# A nanobody at the surface of a YbjN domain protein

The surface this nanobody covers on the YbjN domain-containing protein of Acidithiobacillus ferrivorans is a patch of strands rich in aromatic side chains, bordered by helices and acidic loops. Nothing here is measured in a lab: every structure is predicted, and every effect is judged from the computed interface.

Target sequence: MRLLSEEEITLDVIRDVLKNVCHQVVEEDGSLWVSDESVSVGKKDGDSIVTFSFFIALPEHVDESTVRNVTLHCNDRYMFCKTIARDGYLEMYYQLDVAGGIFAHNIIHSIRRTSKIATGIVERLDALDLLNSGES

Starting nanobody: EVKLVESGGGLVQPGGSLRLSCAASGSISHFFWAGWYRQTPGKQRDLVADIYASGISIYGDSVKGRFTISRDNTKNTVYLQMNSLKPEDTAVYYCYGLSPSPKRYWGQGTQVTVSS

Numbering runs sequentially along each chain and follows no antibody scheme. Every mutation is in the binder, and each trial builds on and is compared with the reference, the best design so far.

## CDR2 and CDR3

Problem: Binder Ala53, in CDR2, rests against target Trp33. What's the likely effect of lysine in place of Ala53?

Solution: Likely a large loss in binding. The complex can no longer be placed with confidence. A long, charged side chain probably finds too little room where a methyl group sat.

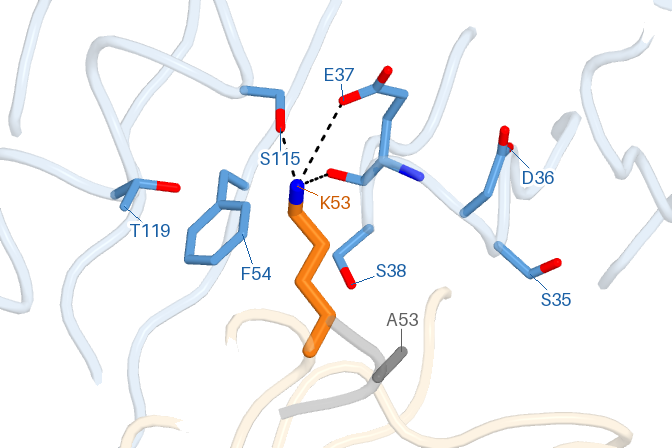
Lysine in place of Ala53 near target Glu37, Ser38 and Phe54, with the old side chain gray, the new one orange and target residues blue. Each close-up shows one of several predicted models, with close polar atoms joined by dashes; only those that persist from model to model count as bonds in the text.

Problem: Binder Tyr96, in CDR3, makes no lasting contact with the target. Is phenylalanine in place of Tyr96 an upgrade?

Solution: No, a predicted downgrade, with no reliable docking. Only a hydroxyl is removed, and the contacts do not explain why that matters.

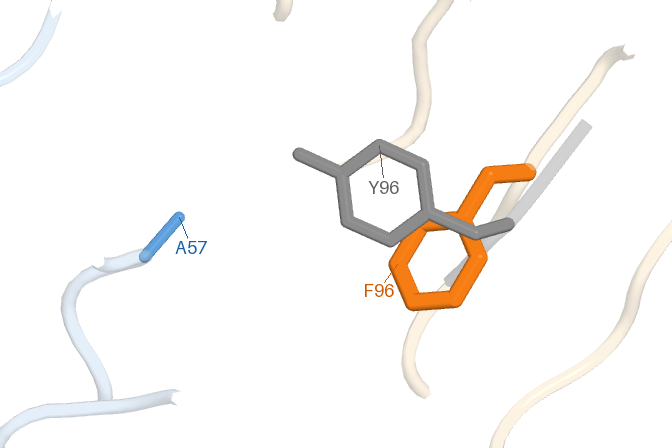
Phenylalanine in place of Tyr96, near target Ala57.

Problem: In CDR3, Ser101 hydrogen-bonds to target Asp29, and Arg104 forms a salt bridge with target Asp87. Would methionine in place of Ser101 and leucine in place of Arg104 likely compromise the binder's hold?

Solution: Yes, likely compromising it severely, and the binding position becomes uncertain. Neither hydrophobic replacement can pair with a carboxylate, a plausible cause, though their shares cannot be separated.

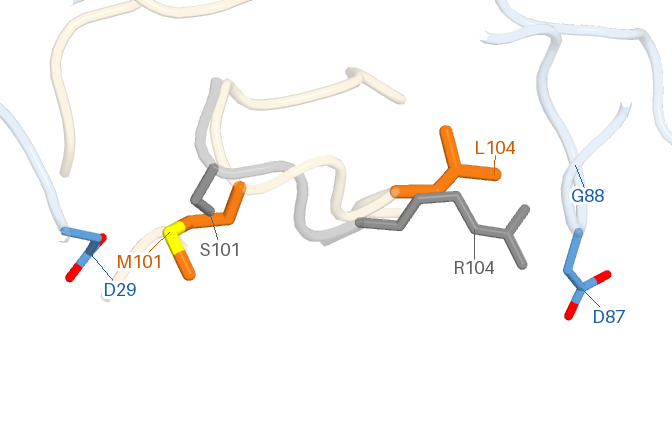
Methionine in place of Ser101 and leucine in place of Arg104, with target Asp29 and Asp87.

## CDR1 and the neighbouring loops

Problem: In CDR1, Phe31 grazes target Trp33, while Phe32 lies against target Trp33, Ser38, Phe54 and Phe55. What's the likely effect of tyrosine in place of Phe31 and proline in place of Phe32?

Solution: Likely a large loss in binding. No dependable complex emerges. The pair adds a hydroxyl, removes an aromatic ring and constrains the backbone, so the blame cannot be assigned to either mutation.

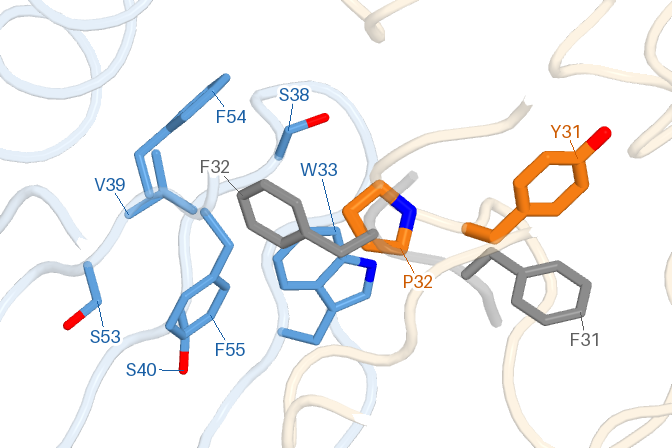
Tyrosine in place of Phe31 and proline in place of Phe32, by target Trp33, Phe54 and Phe55.

Problem: Binder Ser29 hydrogen-bonds to target Glu28, and binder Ser54 has a backbone hydrogen bond with target Ser38. Is histidine in place of Ser29, with threonine in place of Ser54, an upgrade?

Solution: No, a steep predicted downgrade, with no trustworthy docking. The histidine ring or threonine's branch near the backbone may disturb these close polar contacts.

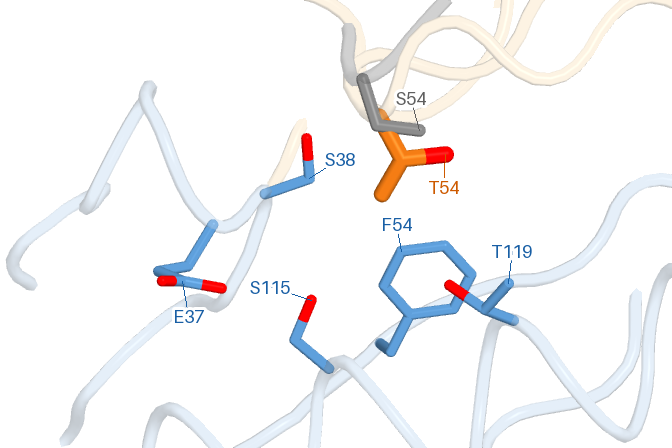
Threonine in place of Ser54, near target Ser38, Ser115 and Thr119.

Problem: Ile58, in CDR2, nestles against target Val122, Asp126 and Leu131, and binder Arg104 pairs with target Asp87. Would alanine in place of Ile58 and histidine in place of Arg104 likely compromise the hold?

Solution: Yes, likely compromising it badly, and the binder finds no settled position. Alanine offers less hydrophobic surface, and histidine is shorter than arginine and mostly uncharged. Either could be responsible.

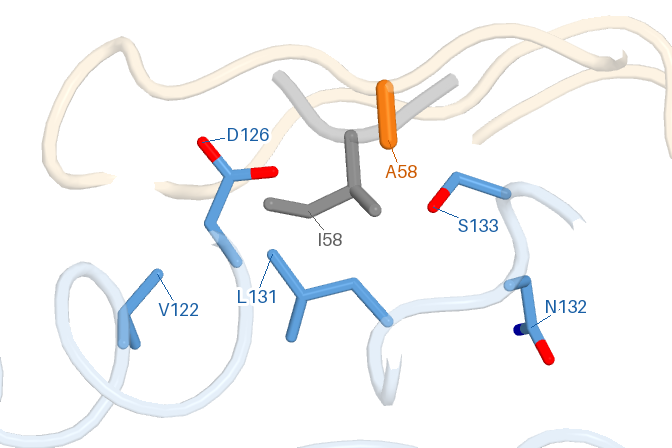
Alanine in place of Ile58, facing target Val122, Asp126 and Leu131.

Problem: Binder His30 touches target Val26 and Trp33, and binder Ile56 leans on target Thr119. What's the likely effect of phenylalanine in place of His30 and glutamate in place of Ile56?

Solution: Likely a large loss in binding, with the complex left unresolved. Glutamate may be unwelcome on an already acidic surface, although the loss of histidine's polarity could also contribute.

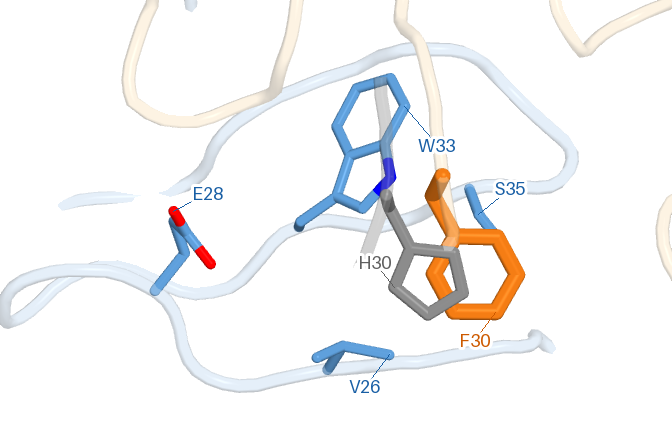
Phenylalanine in place of His30, beside target Val26 and Trp33.

Problem: Tyr52, in CDR2, sits against target Phe54, Ile56 and Val122 and hydrogen-bonds to the backbone of target Ala57. Binder Ile58 also meets Val122. Is leucine in place of Tyr52, with tyrosine in place of Ile58, an upgrade?

Solution: No, a major predicted downgrade, with no convincing placement. Leucine cannot supply the side-chain hydrogen bond, and a ring may fit poorly where isoleucine sat.

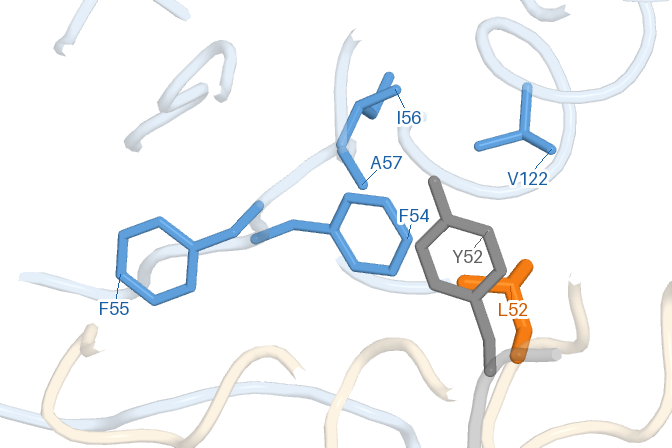
Leucine in place of Tyr52, among target Phe54, Ile56, Ala57 and Val122.

## The central strands and their edges

Problem: Binder Phe32 covers target Trp33, Ser38, Phe54 and Phe55, while binder Tyr96 has no steady partner. Would proline in place of Phe32 and arginine in place of Tyr96 likely compromise the hold?

Solution: Unlikely; the hold would probably tighten, and this becomes the reference. Pro32 keeps contact with target Trp33 and Phe55. Arg96 forms a salt bridge with target Glu60 and a hydrogen bond to the backbone of target Leu58, and binder Arg104 now reaches Glu60 too. Positive charge plausibly suits this acidic loop. The same proline fares badly alongside Tyr31, so its context evidently matters, and its own contribution remains unknown.

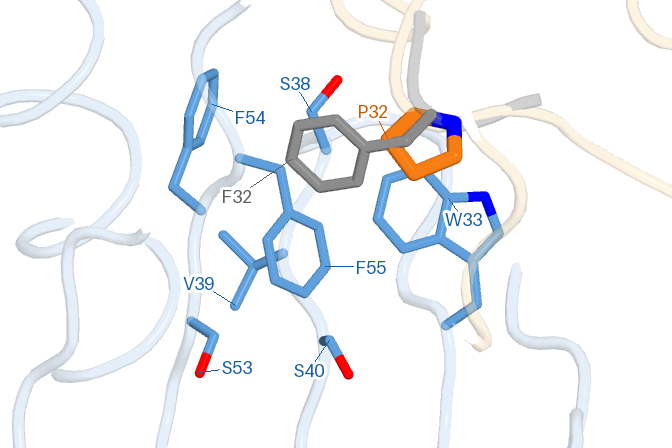
Proline in place of Phe32, next to target Trp33 and Phe55.

Problem: The binder's own Trp33, in CDR1, contacts target Phe55 and Ala57 and hydrogen-bonds to the Phe55 backbone. What's the likely effect of phenylalanine in place of Trp33?

Solution: Likely a gain in binding, and the mutation joins the reference. Phe33 gives up the hydrogen bond but touches target Ile56 and Tyr89 as well as Phe55 and Ala57. The smaller ring seems to seat better in this hydrophobic patch, enough to outweigh the missing bond.

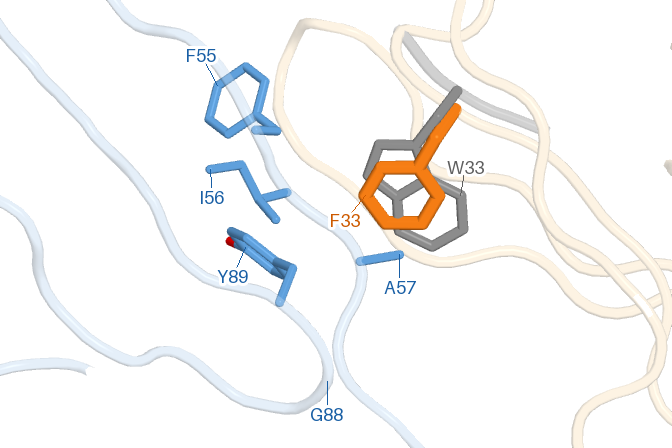
Phenylalanine in place of binder Trp33, with target Phe55, Ile56, Ala57 and Tyr89.

Problem: In CDR3, Pro100 meets target Glu28 and Trp33, and Pro102 meets target Phe55 and Tyr89. Is isoleucine in place of Pro100, with leucine in place of Pro102, an upgrade?

Solution: Yes, a predicted upgrade, and both are carried forward. Ile100 keeps the same partners, while Leu102 retains only Phe55. Elsewhere, binder Ala53 touches target Trp33, binder Ser54 reaches target Glu37, and Arg96 loses its bond to target Leu58. These shifts explain little, though a freer loop may present its hydrophobic side chains better.

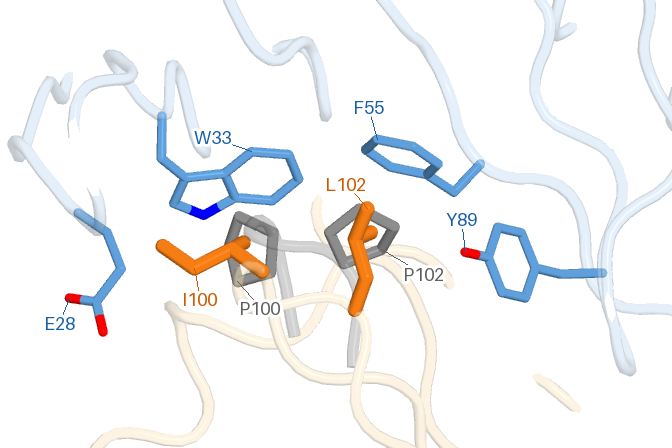
Isoleucine in place of Pro100 and leucine in place of Pro102, with target Glu28, Trp33, Phe55 and Tyr89.

## The helices and the adjoining strands

Problem: Binder Ile58 still lies against target Val122, Asp126 and Leu131. Would arginine in place of Ile58 likely compromise the hold?

Solution: Yes, likely compromising it severely, with no credible docking left. Asp126 offers an opposite charge, but the valine and leucine apparently call for a compact hydrophobic partner. That reading also fits the losses in the trials with alanine and tyrosine here.

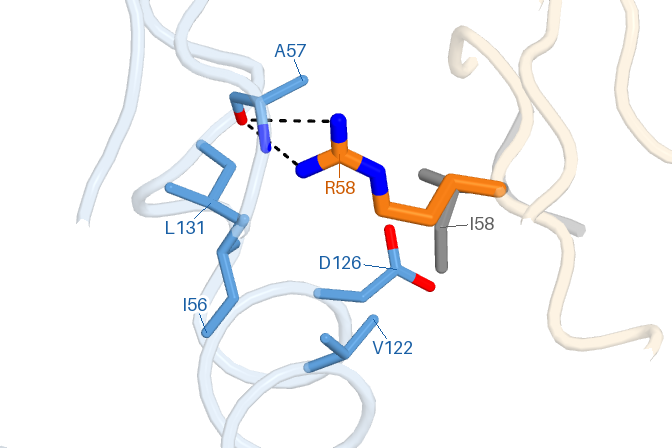
Arginine in place of Ile58, near target Val122, Asp126 and Leu131.

Problem: Binder His30 now rests on target Val26, and binder Ser54 on target Glu37. What's the likely effect of asparagine in place of His30 and asparagine in place of Ser54?

Solution: Likely a gain in binding, giving a new reference. Asn30 only brushes target Val26 and Trp33. Asn54 fits against target Glu37, Ser38 and Phe54 and hydrogen-bonds to target Ser115 and Thr119. Its amide, reaching farther than serine or threonine can, is the more plausible source of the gain, though neither mutation is tested alone.

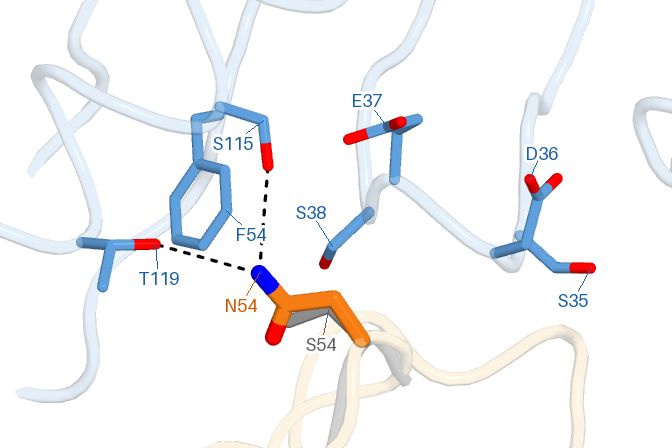
Asparagine in place of Ser54, with target Glu37, Ser38, Phe54, Ser115 and Thr119.

Problem: Binder Asn30 skims target Val26 and Trp33, and binder Phe31 skims that same tryptophan. Is arginine in place of Asn30, with aspartate in place of Phe31, an upgrade?

Solution: No, more of a sidegrade in the prediction, so the reference stays. Arg30 touches target Ser35 and gains a backbone hydrogen bond with target Trp33, while binder Ser29 loses one. Asp31 stays peripheral. The gains and losses seem to cancel.

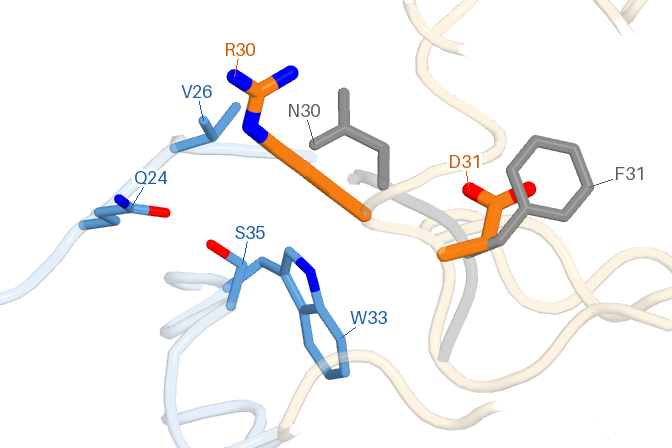
Arginine in place of Asn30 and aspartate in place of Phe31, near target Val26, Trp33 and Ser35.

Problem: Binder Ala53 touches target Trp33 and Ser38, while binder Ser101 hardly reaches target Glu28 and Asp29. Would leucine in place of Ala53 and glycine in place of Ser101 likely compromise the hold?

Solution: Yes, likely compromising it. Leu53 trades target Trp33 for Ser35, and Gly101 remains marginal. Binder Ser29 loses its bond to target Trp33, and framework Tyr37 lets go of target Glu60. As with lysine, bulk at position 53 may displace the binder, although glycine could also loosen CDR3.

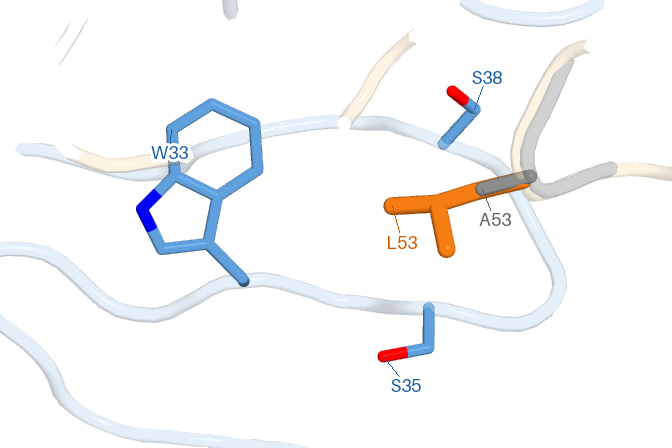
Leucine in place of Ala53, by target Trp33, Ser35 and Ser38.

Problem: Binder Tyr52 retains its contacts with target Phe54, Ile56, Ala57 and Val122, while binder Arg96 now only grazes target Ala57 and Leu58. What's the likely effect of proline in place of Tyr52 and serine in place of Arg96?

Solution: Likely a large loss in binding, with no assured placement. Losing the tyrosine's ring and hydroxyl is the leading suspect, as in the leucine trial, but removing arginine's charge may matter too.

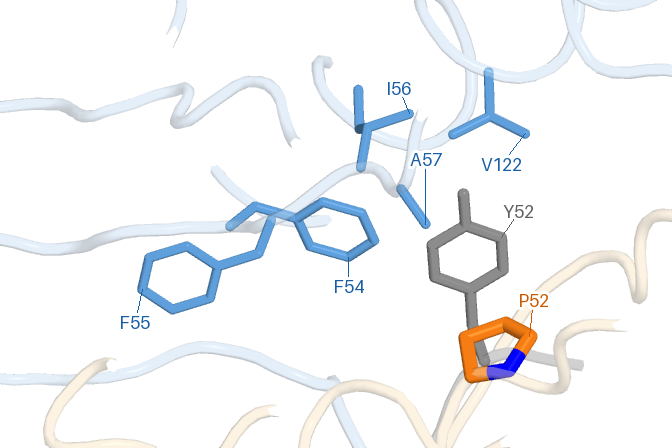
Proline in place of Tyr52, among target Phe54, Ile56, Ala57 and Val122.

## What this target wants

The best design overall comes from the trial with two asparagines, and carries Asn30, Pro32, Phe33, Asn54, Arg96, Ile100 and Leu102. Its modelled interface is confident, and its predicted binding is far better than the starting nanobody's.

Final nanobody: EVKLVESGGGLVQPGGSLRLSCAASGSISNFPFAGWYRQTPGKQRDLVADIYANGISIYGDSVKGRFTISRDNTKNTVYLQMNSLKPEDTAVYYCRGLSISLKRYWGQGTQVTVSS

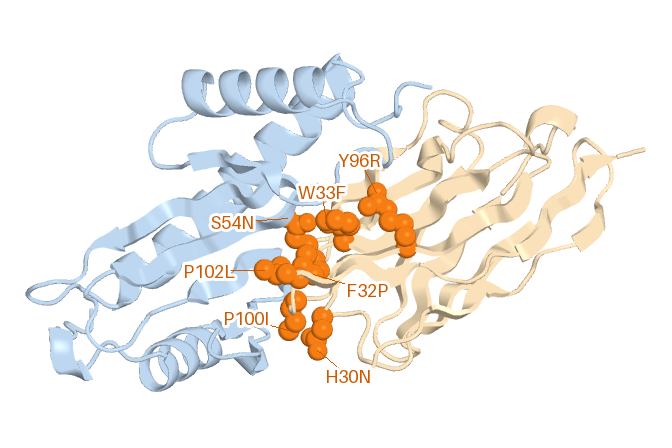
The whole final complex, with the target pale blue, the binder pale orange and side chains that differ from the start as orange spheres.

The predictions favor hydrophobic cover over the target's strands: binder Pro32, Phe33, Leu98, Ile100 and Leu102 across target Trp33, Phe55 and Tyr89, with phenylalanine preferred to tryptophan at binder position 33. In CDR2 they favor Tyr52 for its ring and hydrogen bond, a small residue at 53, an amide at 54 for target Ser115 and Thr119, and isoleucines at 56 and 58 against the helix.

At the acidic rim they favor positive charge, with binder Arg104 bridging target Glu60 and Asp87, and binder Lys64 pairing with target Asp126. Arg96 arrives with a gain, but its final contacts are faint. Binder positions 30 and 31 tolerate some changes.

The predictions argue against bulk at binder position 53, arginine at 58, and replacing Tyr52 or Arg104, although those last two warnings rest on paired mutations alone.